Biochemist: This site on an iron-containing alcohol dehydrogenase from Eubacteriales mixes aliphatic side chains, tyrosines and polar loops. How can a minibinder cover it and make up for the water it displaces?

The target sequence is: MSYYSVNLPRYTIGEGCYREIPEKARFLGKTAVVIGGKTAMSKAKEKLLEGVKDSDVQILDFIWYGGDSTYENGNVLMEQDVMRQADMIFAVGGGRACDTGKYLANELDKPLFCFPTVASNCAAVTAISVIYHPDGSFREYYYPKAADHTFIESYSPVD

The starting binder is: SLLADIILRRANAYLDETRRLAKDPNVTEDDPAVQAAFRDFREIEAMGKEFLKSNPGTADAEQLVDVLNGKMAKMLIALRVHKDKVRRRRAQ

The predicted pose of the binder on its target:
């Protein structure tokens, strides 16, 4: 093989890094809907709102993603008016929330930012989503684009 | 399966290399070895996608996704975080 191309993951890392959201959203959009797990969103909500404060970026809503990475949950989200109106999708949480965000963004053709809140799984950086049936059983793999940007405030997995 | 074993051996080599690079205080994100590790991640992911398309729902497929979304993705982020800290210390 003489050549091959690699898309390197885009990250902003460190305490207070959510302040970089407006800069990273330049040329991508001005409005976003946040999806995620209830606990993850409650932990991230103040930081997200402060990160976009006094900027062109506006968070339109915070919506529970349904608790699992299913086509059914993703499709319910896609049917909401605010999701269709928003320029961007912000996914907050662990692997299943990020997989749902990747499904939404890929199907809606919208930019995706991911905000992982746990270190054990960083599905945000892969181009593979695991899709489950509503009963929790494995269904299939979905092949979206990885997130356009990932923000990690207090992550240090090498320690 | 033989193919899954090959991909997992590549993943383990990637994990060993990224751990080594993360610990080296003289290595920055710009180092060719760090950039090669980022390329290895995407290459292993591409091999994994091909395996998953041909072998959906197998135990090997589950293991491979767990490694890619878990350990490998975690080390990719960790390597960048660690090298960003090295760069900031040198700029002080």
């Amino acid at each position: 093989m003489s050549y091959y191309s690699v898309n390197l993951p885009r990250y902003t890392i460190g305490e207070g890094c959510y302040r970089e959201i407006p800069e990273k959203a330049r040329f991508l959009g001005k409005t976003a809907v946040v999806i995620g797990g209830k606990t993850a969103m409650s932990k991230a909500k103040e930081k997200l709102l402060e990160g976009v404060k006094d900027s062109d970026v506006q968070i339109l809503d915070f919506i529970w993603y349904g608790g699992d990475s299913t086509y059914e949950n993703g499709n319910v989200l896609m049917e909401q008016d605010v999701m269709r109106q928003a320029d961007m999708i912000f996914a907050v949480g662990g692997g299943r929330a990020c997989d749902t965000g990747k499904y939404l963004a890929n199907e809606l053709d919208k930019p995706l930012f991911c905000f992982p809140t746990v270190a054990s799984n960083c599905a945000a950086v892969t181009a593979i989503s695991v899709i489950y049936h509503p009963d929790g059983s494995f269904r299939e793999y979905y092949y979206p684009k990885a997130a356009d940007h990932t923000f990690i405030e207090s992550y240090s997995p090498v320690d | 399966s033989l193919l899954a074993d090959i991909i997992l051996r590549r993943a383990n080599a990637y994990l060993d290399e990224t751990r080594r690079l993360a610990k080296d205080p003289n290595v920055t994100e710009d180092d060719p070895a760090v950039q090669a590790a980022f390329r290895d991640f995407r290459e292993i992911e591409a091999m994994g996608k091909e395996f998953l398309k041909s072998n959906p729902g197998t135990a090997d497929a589950e293991q491979l996704v767990d490694v890619l979304n878990g350990k490998m993705a975690k080390m990719l982020i960790a390597l960048r975080v660690h090298k960003d800290k090295v760069r900031r210390r040198r700029a002080q």

Structural biologist: We can compare each candidate with the working design, the best so far. All structures and binding effects here are computed, not measured. Mutations are always in the binder, and I'll identify target residues as such.

Biochemist: What does K53M/P56D do?

Structural biologist: Predicted binding is reduced. Helix 2 loses a positive charge and the following loop gains a negative one, but neither this candidate nor the start docks reliably, so contacts offer no explanation.

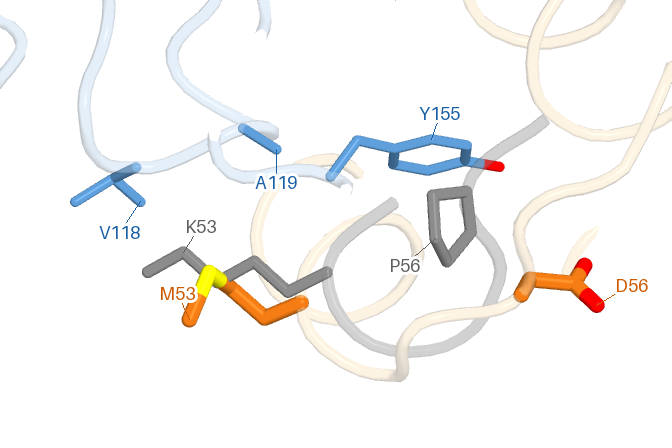
K53M/P56D near target V118, A119 and Y155, with the old binder laid onto the new pose, old side chains gray, new ones orange and target residues blue. These views use one predicted model apiece and draw its polar contacts as dashes; the text follows the consensus of the predictions, so the two can differ.

Biochemist: And E45D/R80Y?

Structural biologist: It is computed to be unfavorable. An acid shortens in helix 2 and an aromatic ring replaces arginine in helix 4, still without a dependable pose.

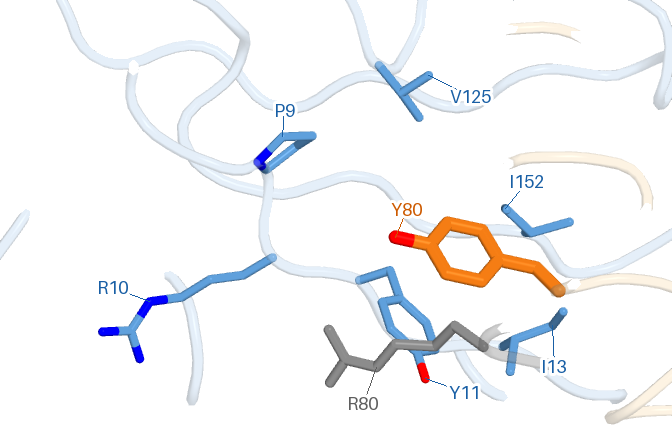
R80Y near target P9, Y11 and I13.

Biochemist: What about F41W/L52F?

Structural biologist: Predicted binding is again reduced, so we keep the start. Both helix 2 side chains grow, and the binder's placement remains uncertain.

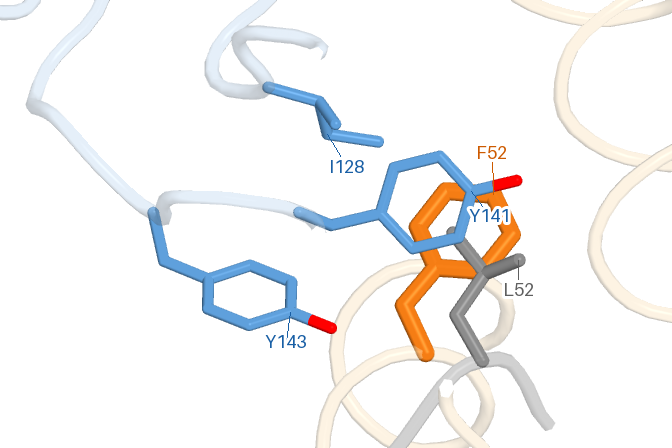
L52F near target I128, Y141 and Y143.

Biochemist: How does D66E/A73G/R80M fare?

Structural biologist: Predicted binding is greatly improved, and this becomes the working design. A defined pose emerges, with M80 against target P9 and Y11. G73 grazes target C122, V125 and T126, while E66 in helix 3 makes no lasting contact. Flexible, uncharged methionine plausibly suits those rings better than arginine, though no mutation is tested alone.

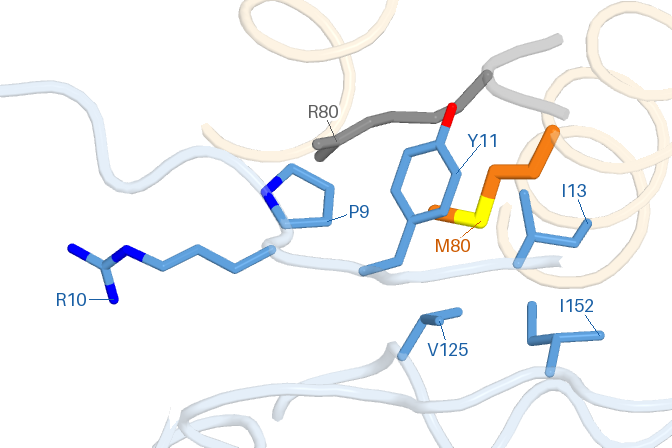
R80M near target P9, R10 and Y11.

Biochemist: What follows from M80E/V81A/D84E?

Structural biologist: It is computed to be strongly unfavorable, and the pose becomes uncertain. Besides the M80 contacts, helix 4 had V81 against target Y155, and D84 touching target I13 and hydrogen bonding to that same tyrosine. Adding charge and removing nonpolar surface probably undermines this patch.

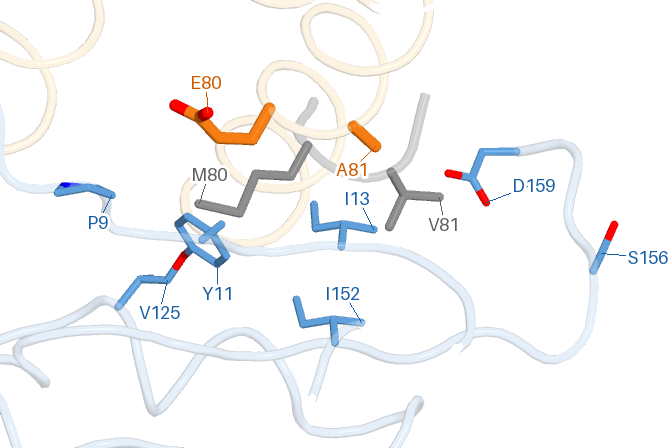
M80E/V81A near target P9, Y11 and I13.

Biochemist: And M80F/D84P?

Structural biologist: Predicted binding is sharply reduced. F80 lies against target Y11 and I13, but P84 loses the aspartate's contacts. The binder shifts, gaining contacts with target Y141 while K49 loses its hydrogen bond to the target P144 backbone. Proline, lacking an amide hydrogen, may distort helix 4.

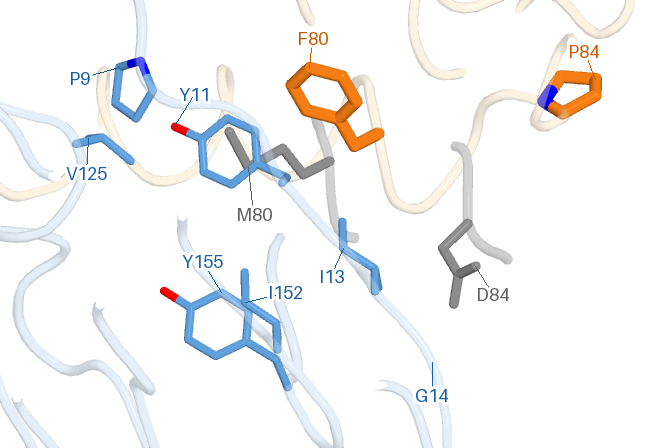
M80F/D84P near target Y11, I13 and Y155.

Biochemist: What happens with K53A/L68I/I77V?

Structural biologist: Predicted binding is essentially unchanged, so the working design stays. Position 53 lets go of target Y143, and position 68 now only brushes target I128. V77 keeps target V125 and adds target A119, so gains may offset losses.

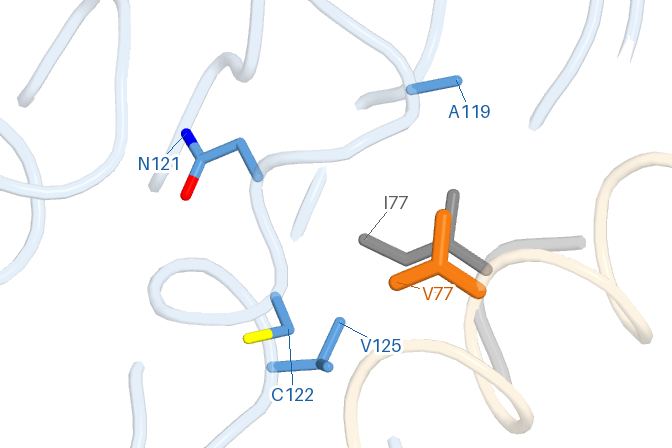
I77V near target A119 and V125.

Biochemist: How about K74Y/K83L?

Structural biologist: The pair is computed to be favorable and is carried forward. K74 only skimmed target S120 and C122, whereas Y74 rests on target S120 and V158. L83 lightly touches target Y11, where lysine had no steady partner. I77 also gains target A119, and V81 target I13. Replacing two charges with better packing groups may seat helix 4 more closely.

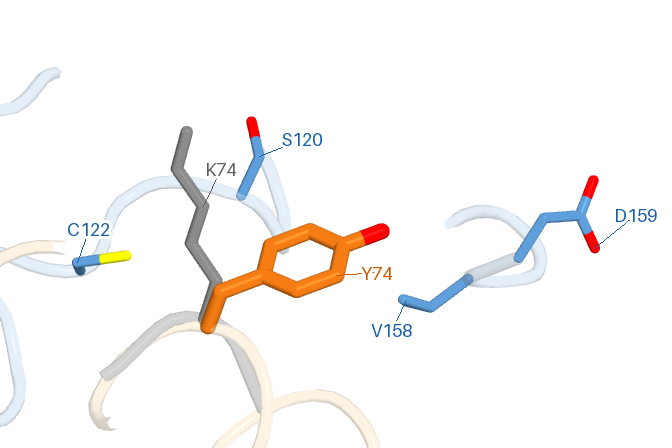
K74Y near target S120, C122 and V158.

Biochemist: What does R42L/E43M do?

Structural biologist: It leaves predicted binding about the same and is not kept. R42 contacted target V6, N7 and P9 and hydrogen bonded to the target backbone at N7 and V125; L42 meets target L8 instead. Position 43 leaves target V6, which binder E29 and F38 pick up. The arginine's hydrogen bonds therefore seem replaceable.

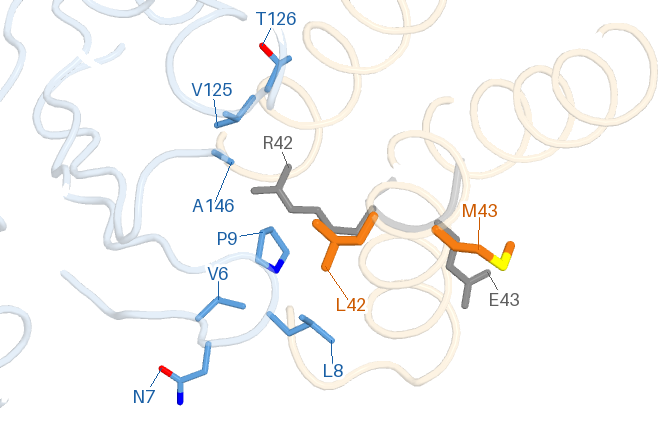
R42L/E43M near target V6, N7 and L8.

Biochemist: And Y74A/I77A?

Structural biologist: Predicted binding is greatly reduced, with no reliable pose. Y74 covered target S120 and V158, and I77 target A119 and V125. Methyl groups probably cannot fill that space, although the two losses cannot be separated.

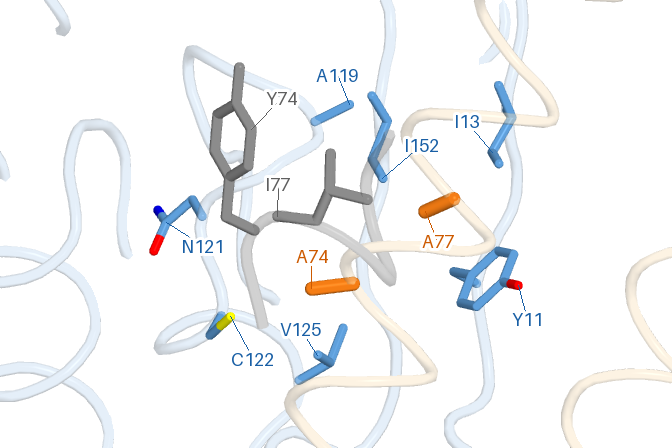
Y74A/I77A near target A119, C122 and V125.

Biochemist: What comes of F38M/R42M/V81W?

Structural biologist: It is computed to be unfavorable. M38 retains target P9 and Y11 and adds target L8, while M42 keeps only target P9. W81 trades target Y155 for target I152 and S154. Its bulk may displace its neighbors, since D84 loses its hydrogen bond and I77 leaves target A119.

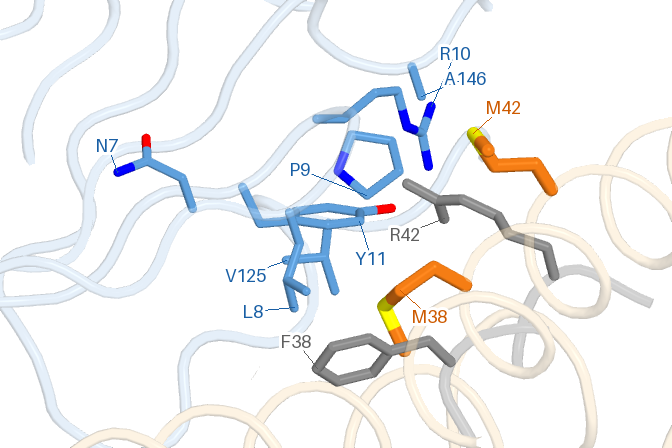
F38M/R42M near target L8, P9 and Y11.

Biochemist: What about E29N/D84N?

Structural biologist: Predicted binding is roughly unchanged, and neither mutation is adopted. Loop residue 29 goes from grazing target Y11 to hydrogen bonding with it. N84 still touches target I13 but loses the bond to target Y155, and I77 leaves target A119. Either the new bond compensates or those losses matter little.

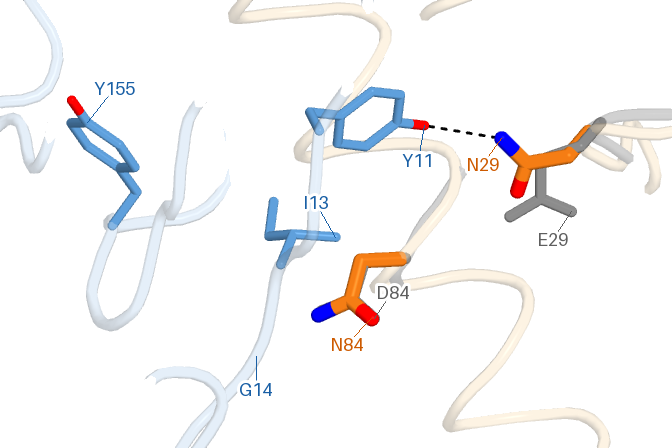
E29N/D84N near target Y11, I13 and Y155.

Biochemist: How does R42E/M75L fare?

Structural biologist: Predicted binding is improved, giving a new working design. E42 exchanges arginine's backbone hydrogen bonds for a salt bridge with target R10. The pose shifts, bringing F38 onto target L8 and F41 onto target V125, while F38 and L76 leave target P9. Charge complementarity is a plausible cause, but position 75, without steady target contact before or after, could contribute indirectly.

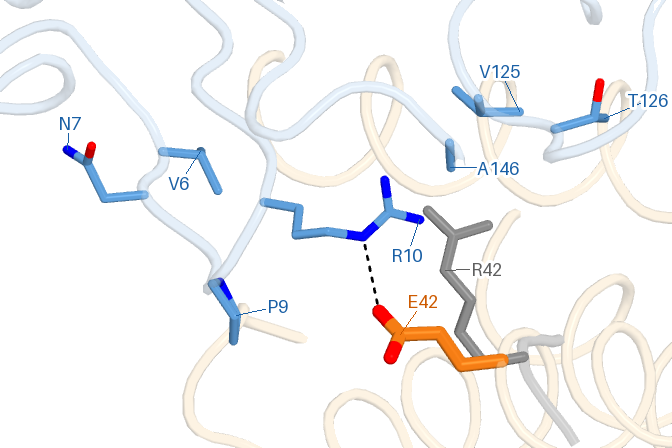
R42E near target N7, R10 and V125.

Biochemist: And Y74Q/R88I?

Structural biologist: That is computed to be strongly unfavorable, leaving no trustworthy pose. Glutamine removes the ring that now lies on target S120 and C122, and isoleucine cannot reproduce R88's hydrogen bond to target Y155. Either loss could be responsible.

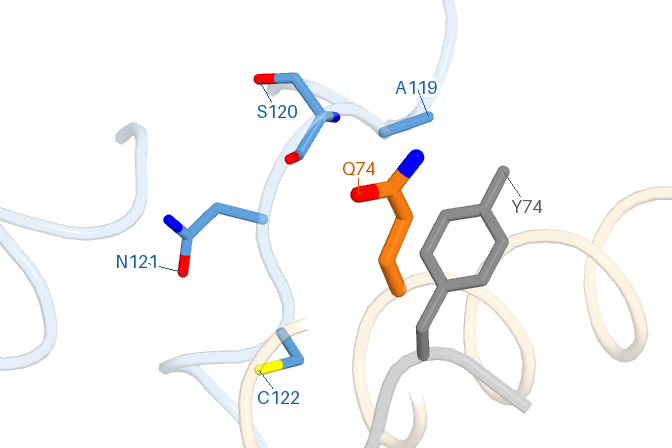
Y74Q near target S120 and C122.

Biochemist: What does I77P/M80F do?

Structural biologist: Predicted binding is greatly reduced. P77 keeps target V125 but loses target A119, while F80 meets the same target residues as methionine: L8, Y11, I13 and I152. Elsewhere, F38 leaves target Y11 and R87 leaves target S5. Helix distortion seems plausible, and because both M80F candidates include a proline, phenylalanine's own effect is unresolved.

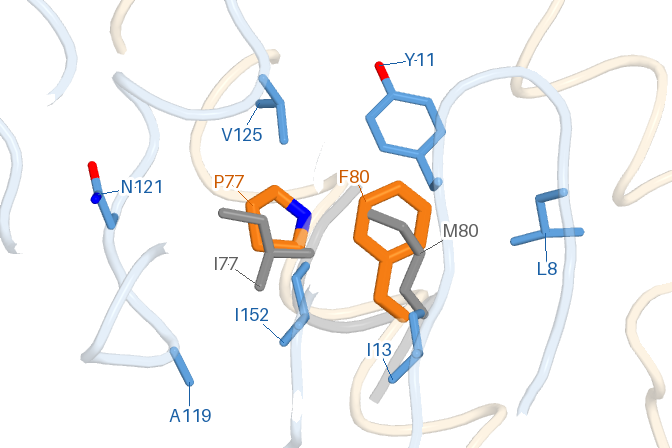
I77P/M80F near target Y11, A119 and V125.

Biochemist: Which design is best overall?

Structural biologist: The one carrying R42E/D66E/A73G/K74Y/M75L/R80M/K83L, with a confidently modelled interface and predicted binding greatly improved over the start.

Its sequence is: SLLADIILRRANAYLDETRRLAKDPNVTEDDPAVQAAFRDFEEIEAMGKEFLKSNPGTADAEQLVEVLNGKMGYLLIALMVHLDKVRRRRAQ

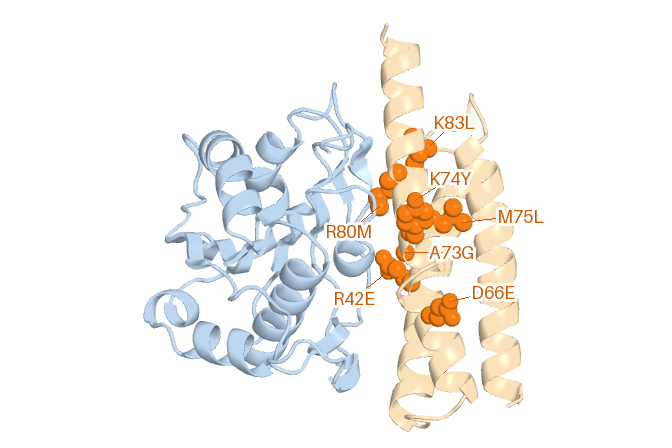
The final complex, with the target pale blue, the binder pale orange and side chains that differ from the start as orange spheres.

Biochemist: So what does this target want from a binder?

Structural biologist: The predictions favor a largely nonpolar face on helix 4: flexible methionine at 80 against target L8, Y11, I13 and I152, a branched aliphatic residue at 77 against target A119 and V125, and tyrosine at 74 over target S120 and C122. Binder F38, F41 and V81 extend this packing.

Around it, they favor an acid at 42 facing target R10. The modelled interface also has hydrogen bonds from binder E45 and K49 to target loop backbone, and from D84 and R88 to target Y155, though their individual worth is untested.

They argue against charge at 80, proline within helix 4, and trimming 74 and 77 together. Since every candidate combines mutations, each single-position preference remains an inference.